Designing a minibinder against the trp operon repressor

The target is the trp operon repressor from Fastidiosibacteraceae, and the sequence shown may be one domain of it.
Target sequence: MNEKDSWQKIIKLLTETTSETEMETILEYLLTSEEKVQLAGRISLTHLMLYSKLTQREIAKELGMSISTVTRCSNALKKLPEQAKEQFK
Starting binder sequence: MSEESESEKRKRAIVKILFFFLGLMMIILDKRVERREEEGELEEIEEDEELIDEMVEALARIWDAMENGTLTDEMIEEFFRLMREFLSN

A model of the two together, with the target as the first chain:
Amino acid sequence: MNEKDSWQKIIKLLTETTSETEMETILEYLLTSEEKVQLAGRISLTHLMLYSKLTQREIAKELGMSISTVTRCSNALKKLPEQAKEQFK
Amino acid sequence: MSEESESEKRKRAIVKILFFFLGLMMIILDKRVERREEEGELEEIEEDEELIDEMVEALARIWDAMENGTLTDEMIEEFFRLMREFLSN
């Protein structure tokens, strides 16, 4: 089974999931505890970048992240359409 | 209130999953940058960052195409091609 087929299986599983409870069960199975913490931290980073008045240095200190991690998030967000950013609200 | 068609709902779900995958790739990038900075592999960091930038730009085009009703399978496959290239490093 090649890597393309593996990603397609993941997409199919996730797109066919119809409830938050089922989605939580799937993600709990697929992700390690560390990965969940890192993803949650990235969501917090994105929210602070979009909706707080904190500087990037303040965000890095608040979340315990390197300034380079925060800067990369900022650069990525600048490339996204404004309507796409609203999904993180 | 009119409902989205089944095809449109599936496309929105796929695009949200691509944002999730981008989040995972950026976590991997953060870890690679830390390791490569310690080992002095600065050119490799630039290559990884360029691939992530291309993925963000592809996702921005995908979002716009989804909103305009012009999203194609080829656009989604381009995102996965970039992701596979990034993961193979």
């Amino acid at each position: 089974m090649n890597e393309k087929d593996s990603w397609q299986k993941i997409i199919k599983l996730l797109t066919e999931t119809t409830s938050e409870t089922e989605m939580e069960t799937i993600l709990e199975y697929l992700l390690t505890s560390e990965e969940k913490v890192q993803l949650a931290g990235r969501i917090s980073l994105t929210h602070l970048m979009l909706y707080s008045k904190l500087t990037q240095r303040e965000i890095a200190k608040e979340l315990g992240m390197s300034i380079s991690t925060v800067t990369r998030c900022s650069n990525a967000l600048k490339k996204l359409p404004e309507q796409a950013k609203e999904q993180f609200k | 209130m009119s409902e989205e068609s089944e095809s449109e709902k599936r496309k929105r779900a796929i695009v949200k999953i691509l944002f999730f995958f981008l989040g995972l790739m950026m976590i991997i990038l953060d870890k690679r940058v830390e390791r490569r900075e310690e080992e002095g592999e600065l050119e490799e960091i630039e290559e990884d960052e360029e691939l992530i930038d291309e993925m963000v730009e592809a996702l921005a085009r995908i979002w716009d195409a989804m909103e305009n009703g012009t999203l194609t399978d080829e656009m989604i496959e381009e995102f996965f091609r970039l992701m596979r290239e990034f993961l193979s490093n």
Every structure here was computed, and every verdict on binding was drawn from how the interface looked in those predicted structures, not from an experiment.

The first variant was K31I+D53Q, made on the starting design. Each later variant was built on the best design so far, and its swaps were kept only if it ranked better. In the binder's helix 1, K31 formed a salt bridge with the target's E34; in helix 2, D53 made slight contact with the target's K79. It was binding to the target that was assessed, and this variant was predicted to bind less strongly than the best design so far, so both swaps were dropped. I31 had no lasting contact with the target, Q53 still only grazed K79, and the binder's V56 lost its packing on the target's L80. A likely factor is that isoleucine has no charge to offer E34.

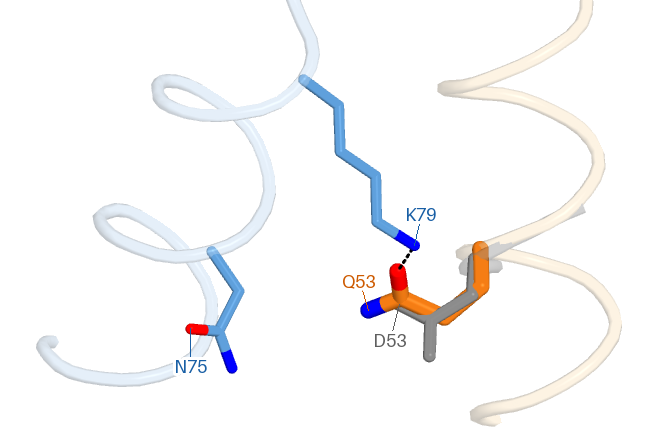
Close-up of D53Q, with the old side chain in gray, the new one in orange, and the target's N75 and K79 in blue. Only one of the repeated predictions is pictured each time, with dashes for its possible hydrogen bonds; only those that persist from model to model count as bonds in the text.

Next came G23R+L24I, two neighbors in helix 1. G23 lightly touched the target's L39 and R42, while L24 packed against L39. The model's verdict was that the pair greatly weakened the interface with the target, and neither swap was kept. The predicted complex no longer settled into a trustworthy arrangement, so there were no new contacts to read. One plausible reason is that R23 brought bulk and positive charge to a spot beside the target's own R42.

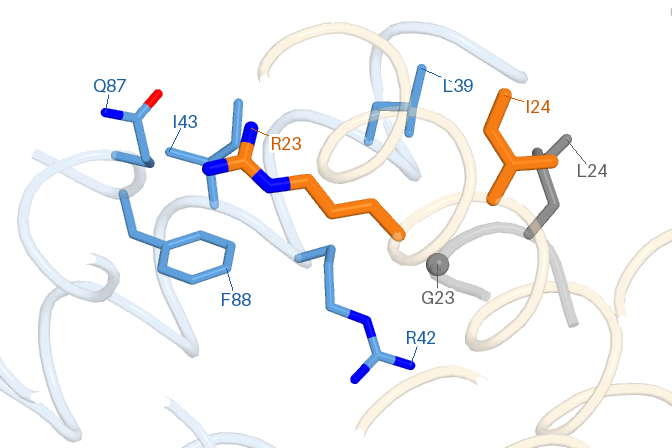
Close-up of G23R and L24I, with the target's L39, R42, I43, Q87 and F88.

The third variant, R81D+S88H, changed two helix 3 residues that had no steady contact with the target. Introduce both, and what you got was a predicted improvement in binding; D81 and H88 were carried forward. D81 still had no steady partner, but H88 formed a hydrogen bond to the target's E3. That new polar contact probably helped, though the two swaps were never tested apart.

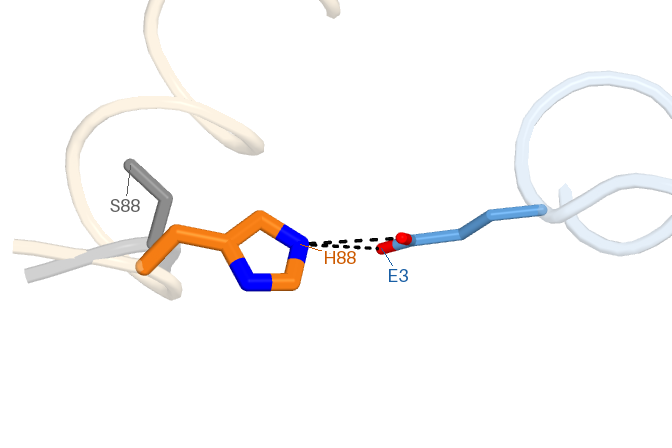
Close-up of S88H, with the target's E3.

M26E+E67Q followed. M26, in helix 1, packed on the target's R42, R72 and A76; E67, in helix 2, just brushed the target's Q83. Logged against the best design so far, the variant came out far worse in the predictions and was set aside. E26 gained a salt bridge with R42 but lost its contacts with R72 and A76, Q67 had no steady contact, and V56 again lost L80. The likely lesson is that one charge pair did not make up for methionine's broader nonpolar contact.

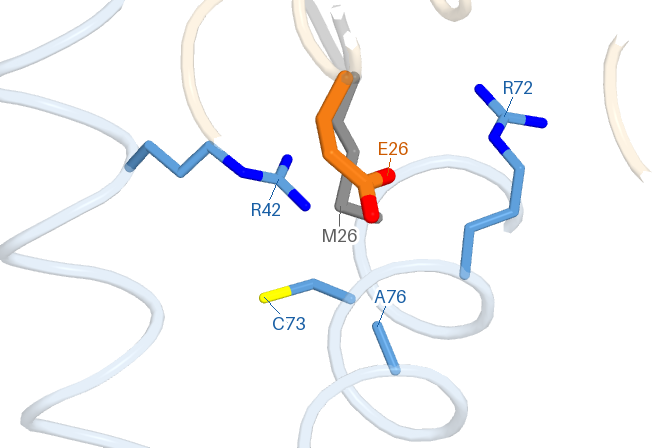
Close-up of M26E, with the target's R42, R72, C73 and A76.

In A60S+E77K, the first swap was in helix 2, where A60 packed on the target's L80 and P81. The second was in helix 3, where E77 lightly touched the target's K4. Against the target, this variant was predicted to perform worse than the best design so far, and A60 and E77 stayed. S60 made a hydrogen bond to the backbone of K79 in place of its packing on L80 and P81, while K77 sat near K4. Two positive charges close together probably repel, and that may be part of the cost.

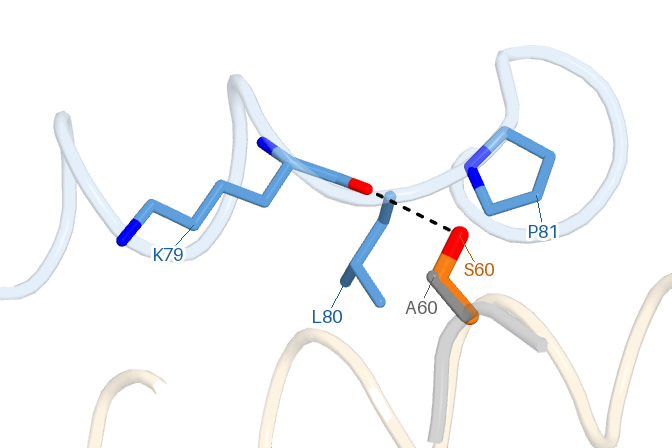
Close-up of A60S, with the target's K79, L80 and P81.

F21L+D30K altered two busy positions in helix 1. F21 packed on the target's W7, I10 and I11. D30 packed on and hydrogen-bonded to T69, and formed a salt bridge with R72. Our model estimated that the pair sharply diminished binding, so both original residues were retained. No reliable placement of the binder emerged, which leaves no contacts to compare. Lysine's positive charge would be expected to repel R72, but the share owed to each swap is unknown.

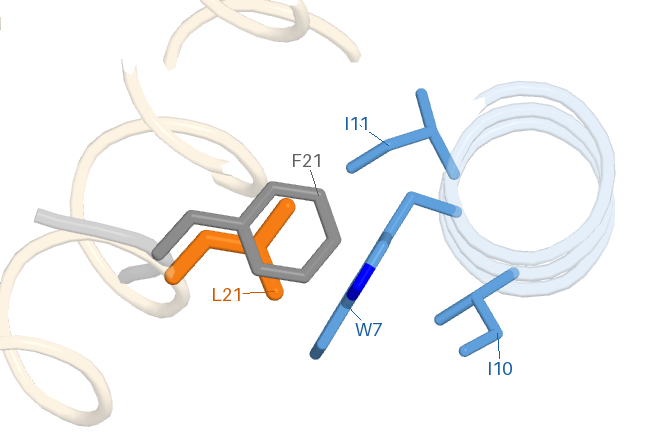
Close-up of F21L, with the target's W7, I10 and I11.

F21W+L87V returned to F21 and added L87, a helix 3 residue lightly touching the target's W7. When its binding to the target was assessed, the variant was predicted to bind far less strongly than the best design so far, and it was discarded. W21 kept W7 and I10 but lost I11, V87 had no steady contact, and the binder's I27 no longer packed on R42. Tryptophan is bulkier than phenylalanine and may have fitted this pocket less well.

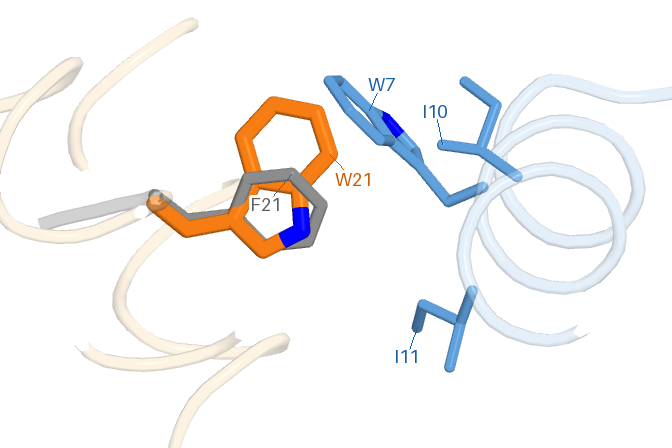
Close-up of F21W, with the target's W7, I10 and I11.

L24M+E77V again touched L24, which packed on the target's L39, and E77, which grazed K4. The model's verdict was a much weaker interface with the target, so neither change went forward. Yet M24 packed on L31, E35 and L39, more of the target than leucine had reached, and V77 lightly touched Q8. The contacts do not explain so large a drop.

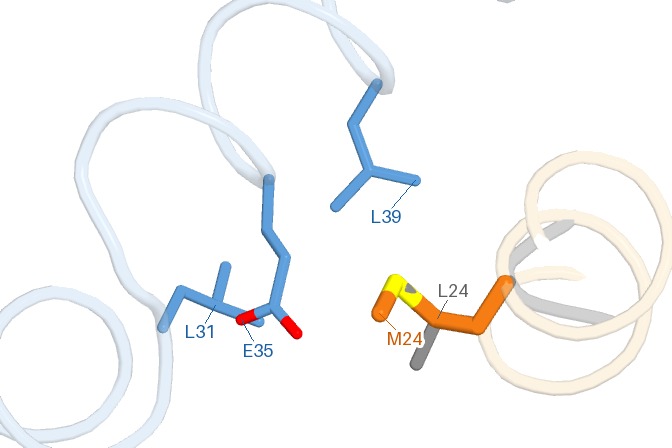
Close-up of L24M, with the target's L31, E35 and L39.

E67N+L87W paired a helix 2 residue that skimmed the target's Q83 with a helix 3 residue that skimmed W7. Introduce them together, and what you got was a predicted decline in binding; the best design so far was unchanged. N67 lost steady contact, whereas W87 packed firmly on W7. The extra aromatic contact evidently did not rescue the pair, and the contacts give no clear reason.

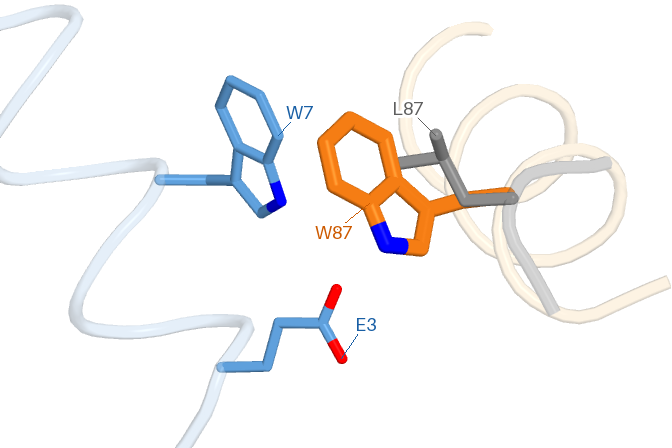
Close-up of L87W, with the target's E3 and W7.

F19T+L24W changed two nonpolar helix 1 residues. F19 packed on the target's L80, Q87 and F88, and L24 packed on L39. Logged against the best design so far, this variant was far worse by prediction, and both swaps were rejected. T19 kept Q87 and F88 but lost L80. W24 held L39 and added L31. Elsewhere, the binder's K31, L59 and E67 gained contacts, while F21 lost I10, V56 lost L80 and A60 lost P81. Threonine is smaller and more polar than phenylalanine, which may have loosened the packing around L80.

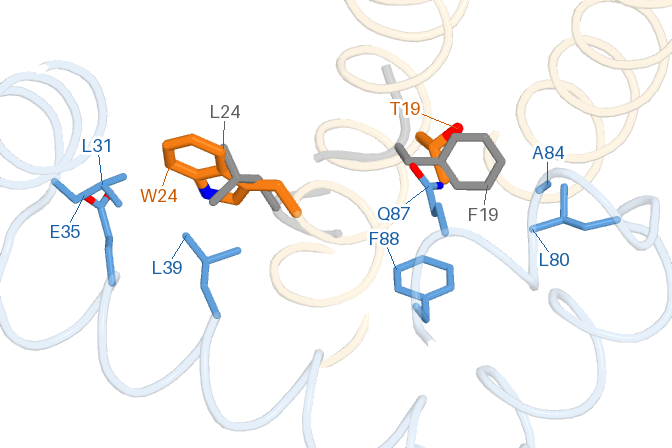
Close-up of F19T and L24W, with the target's L31, E35, L39, L80, A84, Q87 and F88.

In R10Y+E67L, R10 of helix 1 began with a hydrogen bond to the target's T15, and E67 with its slight touch on Q83. Against the target, the variant was predicted to perform worse than the best design so far, so R10 and E67 remained. Y10 packed on T15 without the hydrogen bond, and L67 still only grazed Q83. The binder's D53 kept contact with K79 but lost its salt bridge there, a loss that may have contributed.

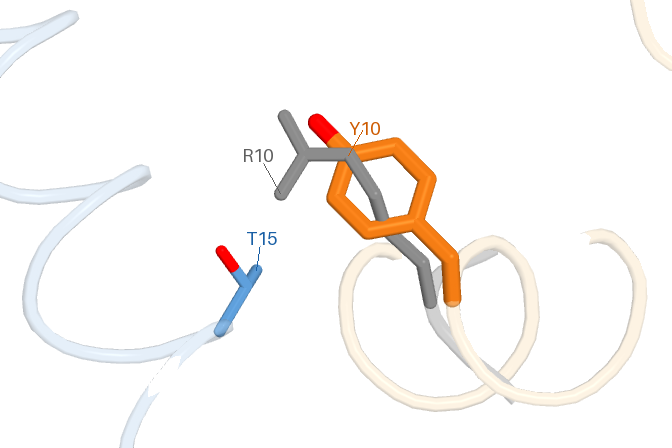
Close-up of R10Y, with the target's T15.

R10N+E77I tested position 10 again, with R10 hydrogen-bonded to T15 and E77 lightly touching K4. Our model estimated that the pair strongly diminished binding, and it was not adopted. N10 only brushed T15, and I77 had no steady contact. Asparagine is shorter than arginine, which may explain the lost hydrogen bond, but these small changes hardly account for the size of the fall.

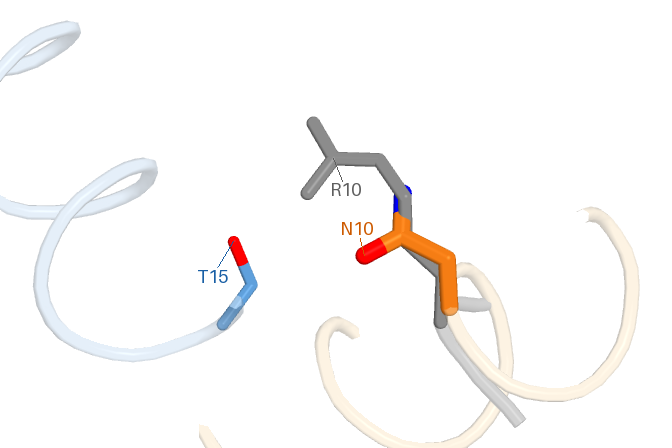
Close-up of R10N, with the target's T15.

D64W+M83I joined a helix 2 residue that barely met the target's P81 to a helix 3 residue that packed on W7. Assessed for binding to the target, the variant was predicted to bind far less strongly than the best design so far, and was dropped. W64 had no steady contact, while I83 still packed on W7. The binder's I14, F80 and R84 gained contacts with I11, W7 and E3 respectively, and A60 lost P81. On balance the contacts leave this result unexplained.

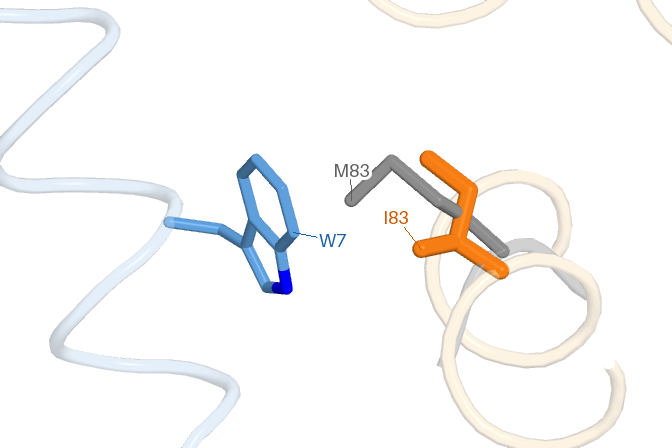
Close-up of M83I, with the target's W7.

I17V+I27V trimmed two helix 1 side chains. I17 packed on the target's L14 and T15, and I27 on Q38, L39 and R42. The model's verdict was a stronger interface with the target, so V17 and V27 joined the best design so far. V17 kept both partners and added I11, and V27 kept all three of its own, although L24 lost its packing on L39. Valine is slightly smaller but still nonpolar, which may have eased the fit without giving up those contacts.

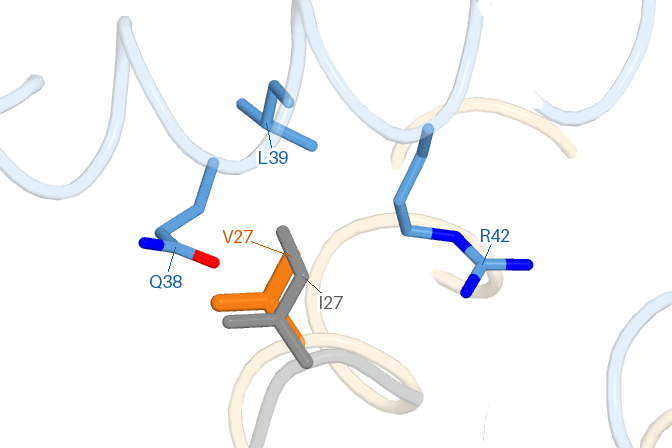
Close-up of I27V, with the target's Q38, L39 and R42.

L29M+F80I changed L29, a helix 1 residue packed on the target's R72, and F80, a helix 3 residue packed on I11. Introduce both, and what you got was another predicted improvement in binding; M29 and I80 were carried forward. M29 still packed on R72, and I80 touched W7 as well as I11. I14 gained I11, L24 regained L39, and D30 added a salt bridge with R42. In exchange, F20 lost L39, M26 lost A76, and E77 lost a salt bridge with K4. Isoleucine's nonpolar side chain suits W7 and I11, a likely part of the gain.

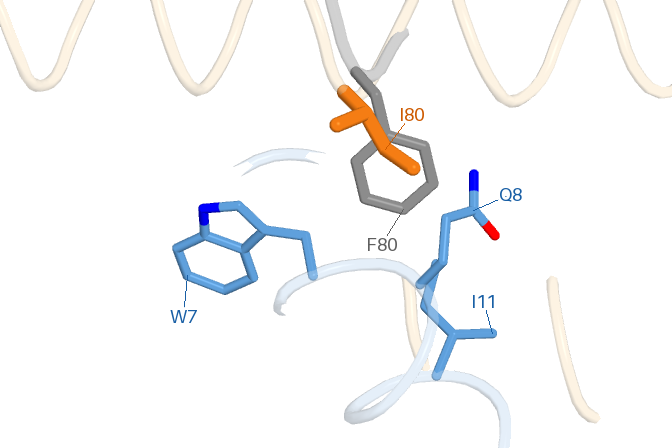
Close-up of F80I, with the target's W7, Q8 and I11.

The last variant was L18I+E57Y. L18, in helix 1, only grazed the target's I11, while E57, in helix 2, formed a salt bridge with K79. Logged against the best design so far, it was worse by prediction, and neither swap was kept. I18 still grazed I11, and Y57 packed on K79 without the salt bridge. F19, F20 and D53 gained packing on A84, L39 and K79, yet the ranking fell. Losing the negative charge opposite K79 is a plausible reason.

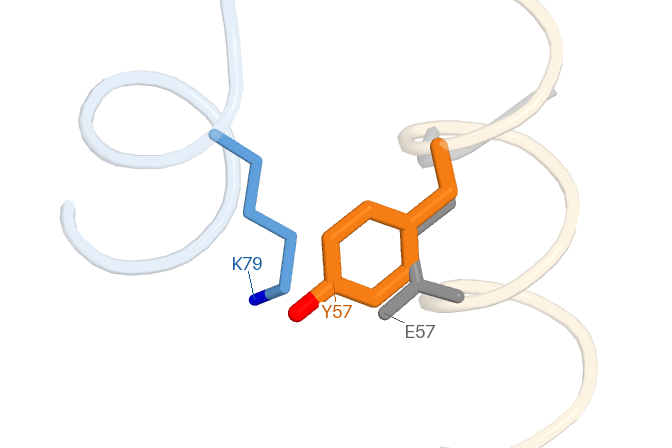
Close-up of E57Y, with the target's K79.

The overall best was therefore the L29M+F80I variant, which also carried R81D, S88H, I17V and I27V. It was predicted to bind far better than the starting design, though whether it really binds is unknown.
Final binder sequence: MSEESESEKRKRAIVKVLFFFLGLMMVIMDKRVERREEEGELEEIEEDEELIDEMVEALARIWDAMENGTLTDEMIEEFIDLMREFLHN

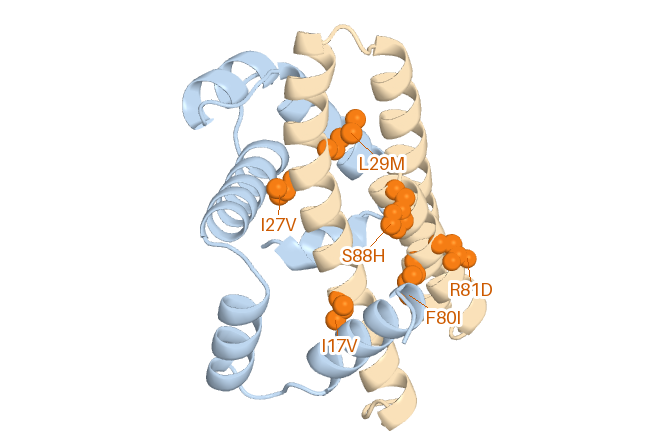
The whole final complex, with the target in pale blue, the binder in pale orange, and the side chains that differ from the start as orange spheres.

What does this target want from a binder? The predictions favor a nonpolar face on helix 1. F21 sits against the target's W7, I10 and I11, and both variants that replaced it fell far behind, though each carried a second swap. L24 meets L31 and L39; isoleucine, methionine and tryptophan there all came in much weaker variants, again never alone. Valine served well at 17 and 27 as a pair, and M26 is best left nonpolar beside R42 and R72.

Around that face, the predictions favor negative charge opposite the target's positive residues: D30 near R42 and R72, E49 near R72, and D53 and E57 near K79. K31 answers E34 with the opposite charge. In helix 2, small A60 fits against L80 and P81. In helix 3, I80, M83 and L87 supply nonpolar contact with W7, while H88 reaches E3.

The things to avoid are positive charge near K4, R42 or R72, polar swaps at nonpolar contacts, and the assumption that more contact means better binding. W87 and M24 both gained contact in variants that ranked lower. Because every variant carried two swaps, these remain leads for single-swap tests, not settled rules.